Residue replacements in a minibinder against peptide-methionine (R)-S-oxide reductase

The target is peptide-methionine (R)-S-oxide reductase.

Target sequence: MSPSLDSSPSSLPAVFPGARPEEEWRALLNEEQYRILRQKGTEKPFANRYDKHYSTHGTYNCAACDKPLYRADQKFKSSCGWPAYYDSIQGAVTRLRDPRFPDSPASEIVCANCGGHLGHVFAGEGFPTPTNQRHCVNSVSIRFEDGGLERD

Starting binder sequence: QGDVFSDEDLAFFSPSEREFIKRAMAEDEPEEGAYYIARRLNQLARKNIPLAERILEKFKEMARNPKYEKEFREDLEKIIESDEEILERLKQ

This is the structural model for those sequences.
Amino acid sequence: MSPSLDSSPSSLPAVFPGARPEEEWRALLNEEQYRILRQKGTEKPFANRYDKHYSTHGTYNCAACDKPLYRADQKFKSSCGWPAYYDSIQGAVTRLRDPRFPDSPASEIVCANCGGHLGHVFAGEGFPTPTNQRHCVNSVSIRFEDGGLERD
Amino acid sequence: QGDVFSDEDLAFFSPSEREFIKRAMAEDEPEEGAYYIARRLNQLARKNIPLAERILEKFKEMARNPKYEKEFREDLEKIIESDEEILERLKQ
């Protein structure tokens, strides 16, 4: 058996430890958060909260369940209109086939804890990063945490 | 007009992606279709410059069309600028 060397997302049902009934998500999330995190919407480019936001410290956490997803040092300037990360915190993000597009090569990325939609990951775009990958993430799906402990 | 994007315009995308984009345009949610295309522009242009140029011209037509909301047309101008920069770098 040849192990798969591609980064194709799993087609098996993902297990999300922080899964909740959708009624609970509707109560916890505002309307735009629900549309994006649970219904896989996409926010507008360029003027969103975190597109041009950079920090030397902290993490970008799942807006729904607060799991740390990306360290600040993983964010890079892509100029594509959405927050871009070249990698995630280990184990924080799951790659899935987007069920809306079963025949698409694009991989959906979701929070590994709650399954909230983050966006998509692309590879081979030539950015000068360690991975040559771009996690293209909706700002609404995340919330920056400055670490608290590192601020005076 | 009729279809904003033909199948030829959307050749980079899979059939299900084309259906999504066309439905968004037909159901008066043009931002959903345009934003889906926009996040793939760097990949699209790297694979097929002439196709990226066709998409760019469609965005320009939309940006000039007053049937679309002003805020959306302003977003399209930013997308157009980004696509032009990508294409300029790739054509060197």

All structures and effects on binding described here come from computation, and none has been measured.

Step 1. The replacement p.Glu32Ile, in binder helix 2, is predicted to be harmful. Glu32 forms a salt bridge with target Arg35, whereas isoleucine finds no stable partner. Losing the charge pair is the likely cost, and the starting design remains the current lead.

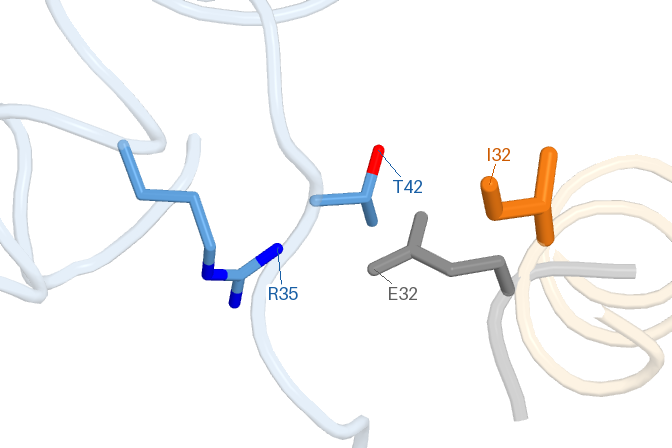
The site of p.Glu32Ile, with the old side chain in gray, the new one in orange and target Arg35 and Thr42 in blue. These views use one predicted model apiece and draw its polar contacts as dashes; the text counts only contacts that most of the models share.

Step 2. Predicted affinity decreases with p.Tyr35Gln, also in helix 2. The tyrosine lies against Glu43, Lys44, Pro45 and Trp82 in the target's loops. Glutamine retains only Pro45, and the bridge from binder Glu32 to target Arg35 disappears too. This patch seems to need the broad face of a ring.

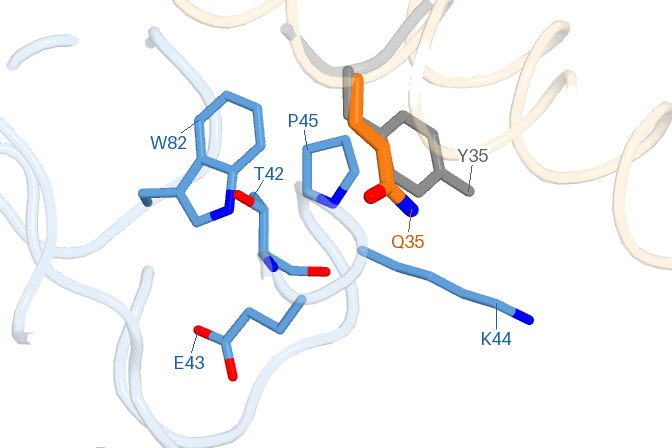
The replacement p.Tyr35Gln beside target Glu43, Lys44, Pro45 and Trp82.

Step 3. A design carrying p.Arg39Tyr and p.Gln43Trp in helix 2 is less likely to bind, by the model. Tyr39 keeps the arginine's contacts with target Trp82, Phe122, Arg134 and Cys136, and adds hydrogen bonds to His120 and the Cys136 backbone. Trp43 still meets target Glu125 but lacks the glutamine's contact with Phe122. The added bonds do not explain the decline, and either replacement could be responsible.

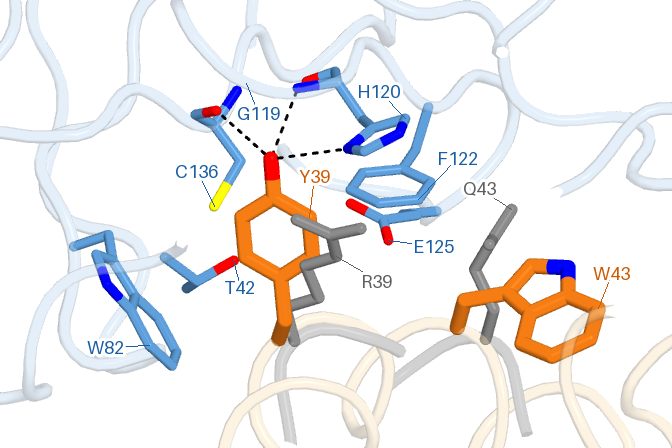
The replacements p.Arg39Tyr and p.Gln43Trp among target Trp82, His120, Phe122, Glu125 and Cys136.

Step 4. The replacement p.Tyr35Met is expected to reduce affinity. Methionine touches target Thr42, Lys44 and Pro45 but gives up Glu43 and Trp82, and binder Ala38 also parts from Trp82. Since neither glutamine nor methionine reaches this tryptophan, the tyrosine's shape probably matters beyond simple hydrophobicity.

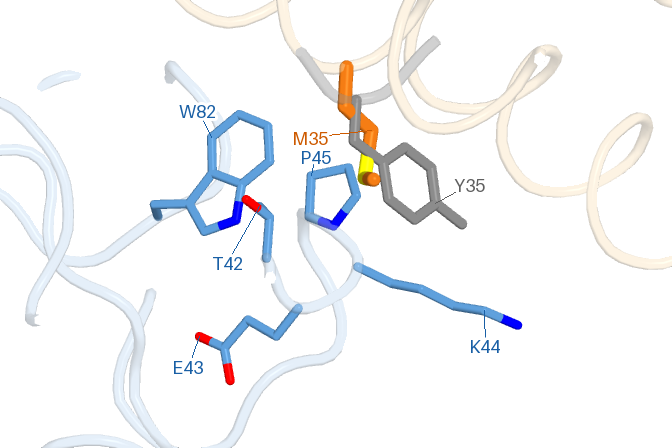
The replacement p.Tyr35Met near target Thr42, Lys44, Pro45 and Trp82.

Step 5. Together, p.Phe20Ile in helix 1 and p.Arg40Ile in helix 2 are predicted to be very harmful. In the current lead, Phe20 rests on target Phe101 and Arg40 on target Phe122. The variant cannot be placed reliably on the target, so its contacts are unknown. Short, branched isoleucines may fail to reach one or both rings.

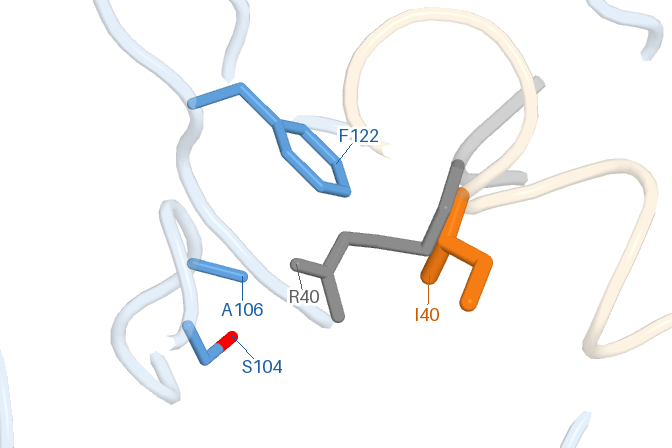
The site of p.Arg40Ile, with target Ser104, Ala106 and Phe122.

Step 6. The replacement p.Pro15Asp, at the start of helix 1, is predicted to be harmless but brings no clear gain. Proline only grazes target Asp103. Aspartate makes a backbone hydrogen bond to it but also brings two negative charges together, and these effects may cancel. The current lead keeps Pro15.

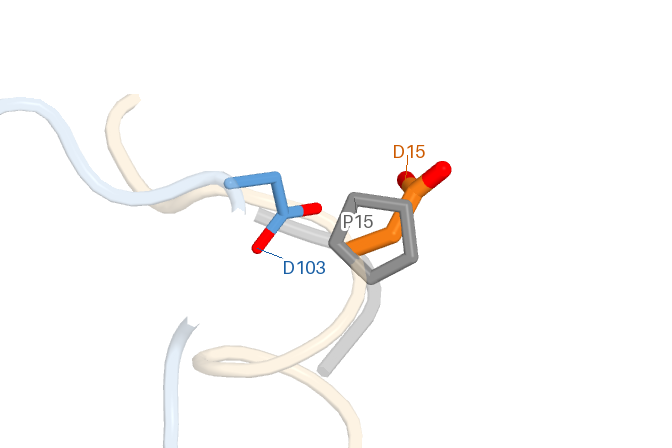
The replacement p.Pro15Asp next to target Asp103.

Step 7. Predicted affinity increases with p.Arg39Gln. Glutamine preserves the packing against target Trp82 and Cys136 and the backbone hydrogen bond to target Arg134. Contact with target Phe122 lapses, as does the packing of binder Glu17 against target Ser104, so the contacts alone do not explain the gain. A smaller, neutral side chain may sit more easily near the positive Arg134. This variant becomes the current lead.

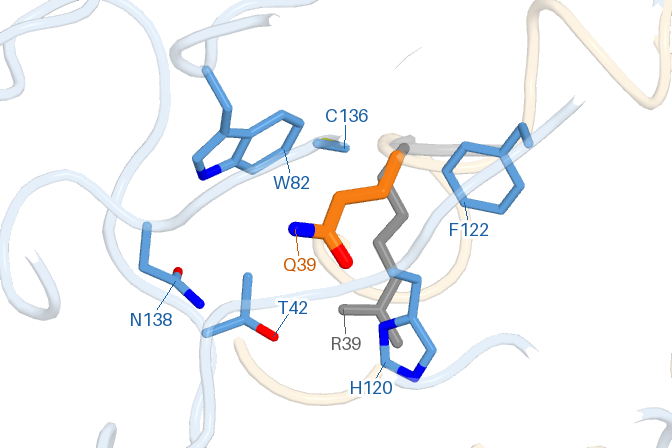
The replacement p.Arg39Gln among target Trp82, His120, Phe122 and Cys136.

Step 8. Combining p.Ser16Gly in helix 1 with p.Ile79Leu in helix 4 is expected to enhance affinity. Glycine sheds the serine's contact with target Phe101 and its side-chain hydrogen bond to Asp103, but keeps the backbone bond. Where Ile79 touches only target Pro45, leucine also reaches Phe46 and Trp82. Elsewhere, binder Glu17 and Tyr36 gain contacts with target Ser104, and binder Phe20 with target Arg100. Fuller hydrophobic packing by leucine is a plausible cause, although neither replacement is tested alone. Both enter the current lead.

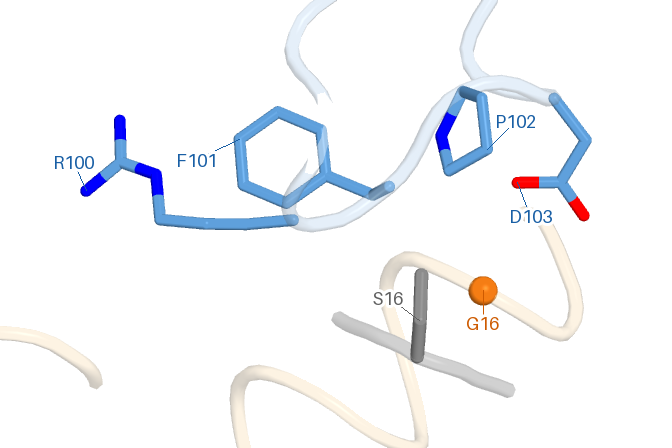
The site of p.Ser16Gly, with target Arg100, Phe101, Pro102 and Asp103.

Step 9. With p.Asn42His in helix 2, predicted affinity decreases sharply. Asparagine skims target Glu125 and Phe127, while histidine settles against Phe127. Binder Asp75 also loses its packing against target Pro45. These modest changes do not account for so large a drop, and the variant is set aside.

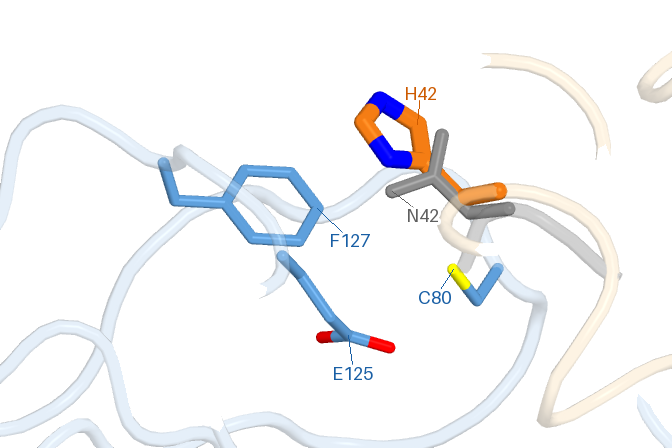
The replacement p.Asn42His near target Cys80, Glu125 and Phe127.

Step 10. Pairing p.Asn42His with p.Asp83Arg in helix 4 is predicted to be helpful. His42 now lies against target Cys80, Glu125 and Phe127. Asp83 has no lasting contact, but the longer arginine reaches target Cys80 and hydrogen-bonds to its backbone. Comparison with step 9 shows that Arg83 makes the difference when His42 is present, perhaps by holding the Cys80 loop near the histidine. Whether His42 itself adds anything is unresolved. Both are carried into the current lead.

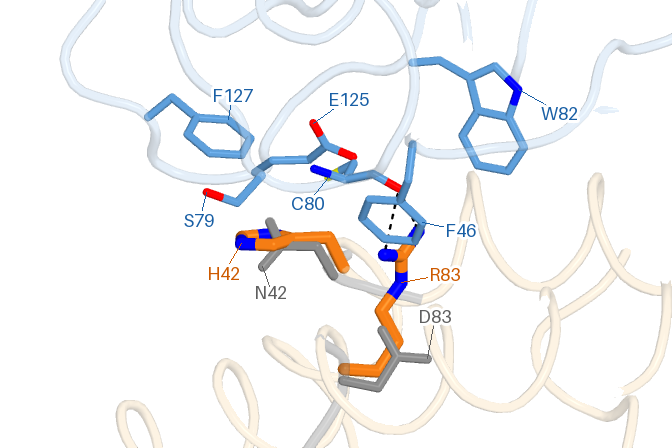
The replacements p.Asn42His and p.Asp83Arg with target Ser79, Cys80, Glu125 and Phe127.

Step 11. The charge reversal p.Glu32Lys makes the design less likely to bind, by the model. Lysine cannot pair with target Arg35 and finds no steady alternative. Binder Phe20 and Tyr36 lose their respective contacts with target Arg100 and Ser104, although binder Arg46 gains a bond to the target Gly124 backbone. Together with step 1, this suggests that position 32 needs its negative charge.

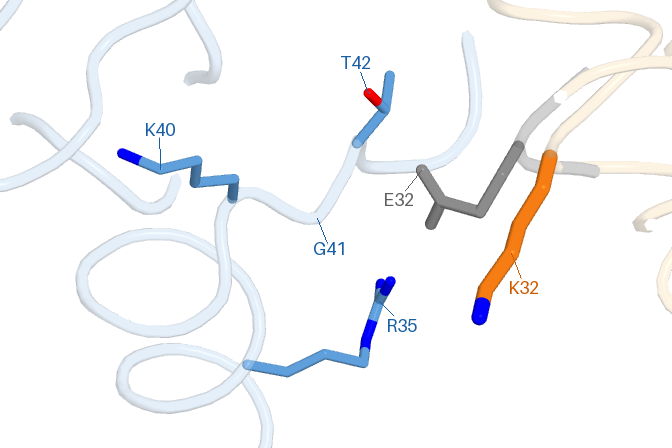
The replacement p.Glu32Lys near target Arg35, Lys40, Gly41 and Thr42.

Step 12. The replacement p.Gln39Tyr is expected to reduce affinity greatly. In the current lead, Gln39 fits among target Trp82, Phe122 and Cys136, but the tyrosine variant yields no dependable arrangement of the complex. The ring may be too bulky here. That would agree with the outcome of step 3, although tyrosine is accommodated in that earlier background.

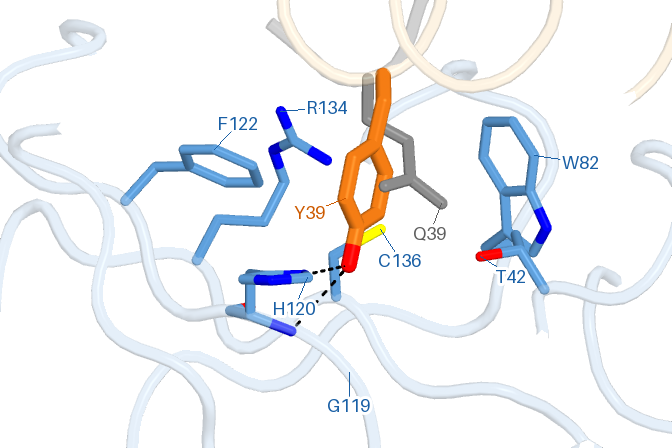
The site of p.Gln39Tyr, with target Trp82, His120, Phe122, Arg134 and Cys136.

Step 13. Introducing p.Pro15Glu with p.Leu79Trp is predicted to be strongly harmful. Glu15 lacks even the proline's faint contact with target Asp103, and binder Ser14 and Gly16 lose their hydrogen bonds to that residue. Trp79 keeps target Pro45 and Phe46 but not Trp82, while binder Arg83 gains a bond to the target Ser79 backbone. Charge repulsion at position 15, excess bulk at 79, or both could be responsible.

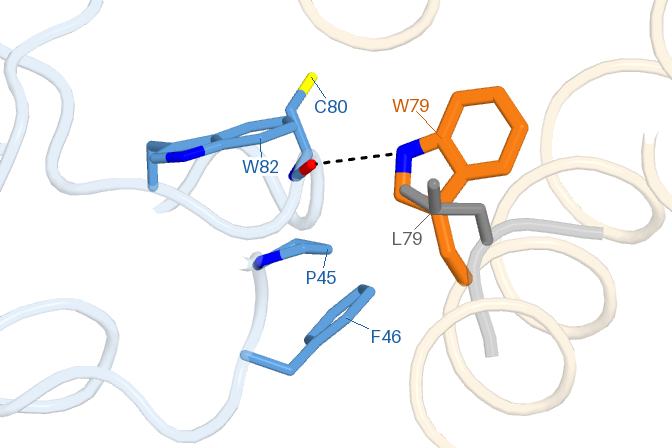
The replacement p.Leu79Trp beside target Pro45, Phe46, Cys80 and Trp82.

Step 14. Predicted affinity decreases steeply when p.Phe20Lys accompanies p.Asp75Tyr in helix 4. Lys20 loses the phenylalanine's hold on target Arg100 and Phe101. Tyr75 lies along target Lys44, Pro45 and Phe46 but forfeits the aspartate's salt bridge to Lys44. Hydrogen bonds to target Asp103 and Ser104 also disappear. The extra packing apparently cannot offset these losses, though the two replacements cannot be judged separately.

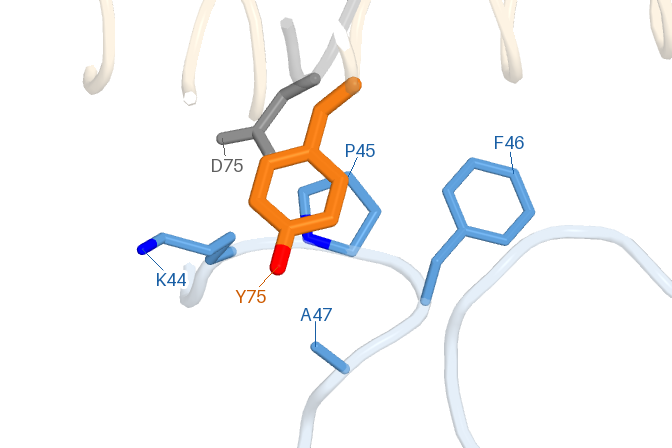
The replacement p.Asp75Tyr alongside target Lys44, Pro45 and Phe46.

Step 15. With p.Glu17Ile in helix 1 and p.Arg46His in helix 2, the design is far less likely to bind, by the model. Ile17 still touches target Phe101 but cannot reproduce the glutamate's hydrogen bond to Ser104. His46 scarcely reaches target Glu125, whose backbone accepts a hydrogen bond from the longer arginine. Contacts with target Asp103 and Arg100 are lost as well. Each replacement removes a polar anchor, so both may contribute.

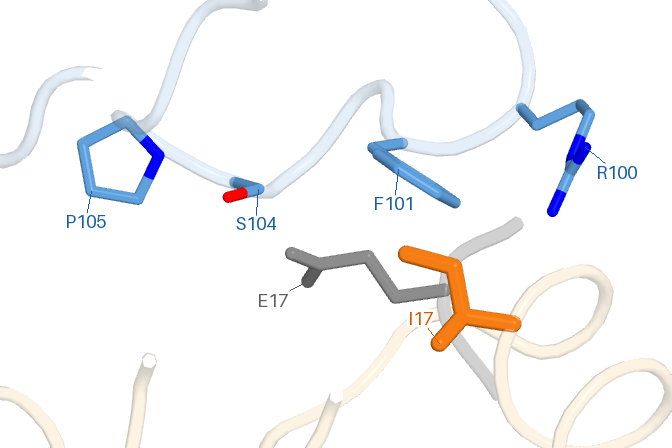
The replacement p.Glu17Ile near target Arg100, Phe101, Ser104 and Pro105.

Step 16. The pair p.Phe20Ile and p.Arg40Gln is expected to reduce affinity severely. Position 20 leaves target Arg100 and Phe101 for target Lys40, while binder Gln40 keeps target Phe122 and trades Pro105 for His120. New contacts appear elsewhere, but binder Ser14 and Gly16 release target Asp103. As in steps 5 and 14, removing Phe20 may unseat helix 1 from this loop, though it is never replaced alone.

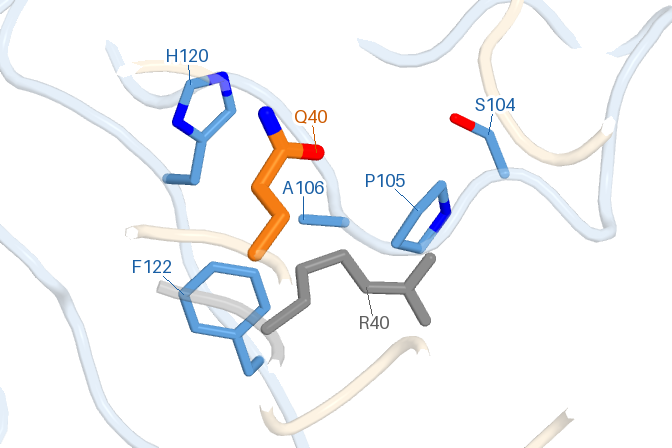
The site of p.Arg40Gln, with target Pro105, His120 and Phe122.

Step 17. The replacement p.Gln43Met is predicted to be harmful. Gln43 lies against target Phe122 and Glu125 and hydrogen-bonds to the Ala123 backbone, whereas methionine touches only Gly124 and Glu125. Binder Ser14 also loses target Asp103, and binder Phe20 loses target Arg100. An amide probably suits this stretch of backbone better than a nonpolar group, in keeping with the tryptophan variant of step 3.

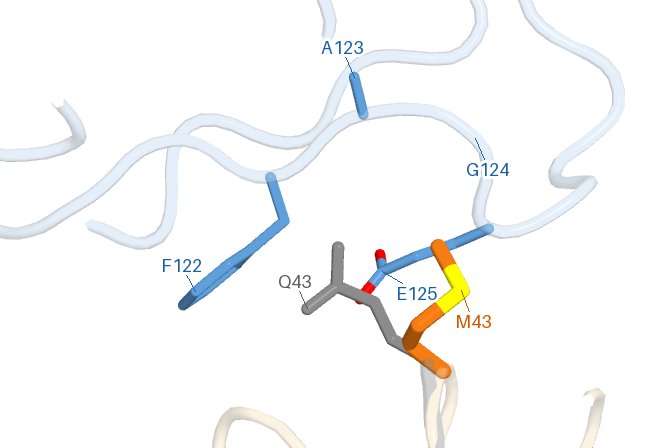
The replacement p.Gln43Met beside target Phe122, Ala123, Gly124 and Glu125.

The best design overall is that of step 10, which carries p.Ser16Gly, p.Arg39Gln, p.Asn42His, p.Ile79Leu and p.Asp83Arg. By the model, it is far more likely to bind than the starting design, and its interface is predicted with confidence.

Final binder sequence: QGDVFSDEDLAFFSPGEREFIKRAMAEDEPEEGAYYIAQRLHQLARKNIPLAERILEKFKEMARNPKYEKEFREDLEKLIESREEILERLKQ

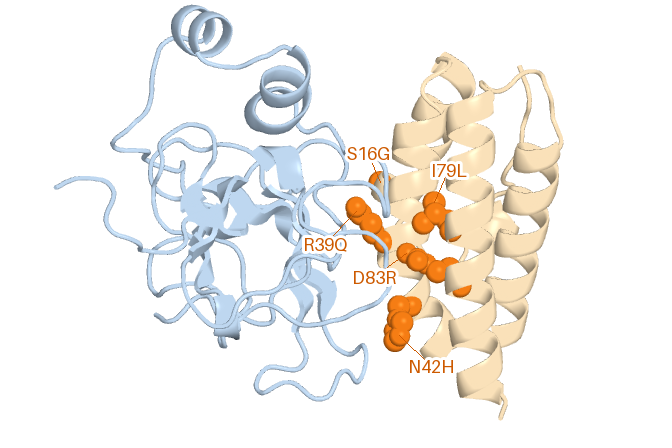
The whole final complex, with the target in pale blue, the binder in pale orange and the side chains that differ from the start as orange spheres.

The predictions favor a binder that grips the target's loops with three helices. In helix 2, they favor an acid at position 32 for target Arg35, and a tyrosine at 35 spanning target Pro45 and Trp82. Neutral amides are preferred at 39, near target Trp82 and Cys136, and at 43, against the target Ala123 backbone. In helix 4, Arg83 reaching the target Cys80 backbone is favored alongside binder His42.

Other preferences rest on paired replacements and are less certain. Helix 4 appears to need a medium-sized hydrophobic residue such as Leu79 on target Pro45, Phe46 and Trp82, and an acid at 75 for target Lys44. Long arginines at binder positions 40 and 46 reach target Phe122 and Glu125. Around helix 1, aromatic Phe20 covers target Phe101, while binder Ser14, Gly16 and Glu17 supply hydrogen bonds to target Asp103 and Ser104.

The predictions disfavor removing the ring at binder position 35 or the acid at 32, placing tyrosine at 39, and introducing His42 without Arg83. They also argue against trading salt bridges or hydrogen bonds for nonpolar bulk.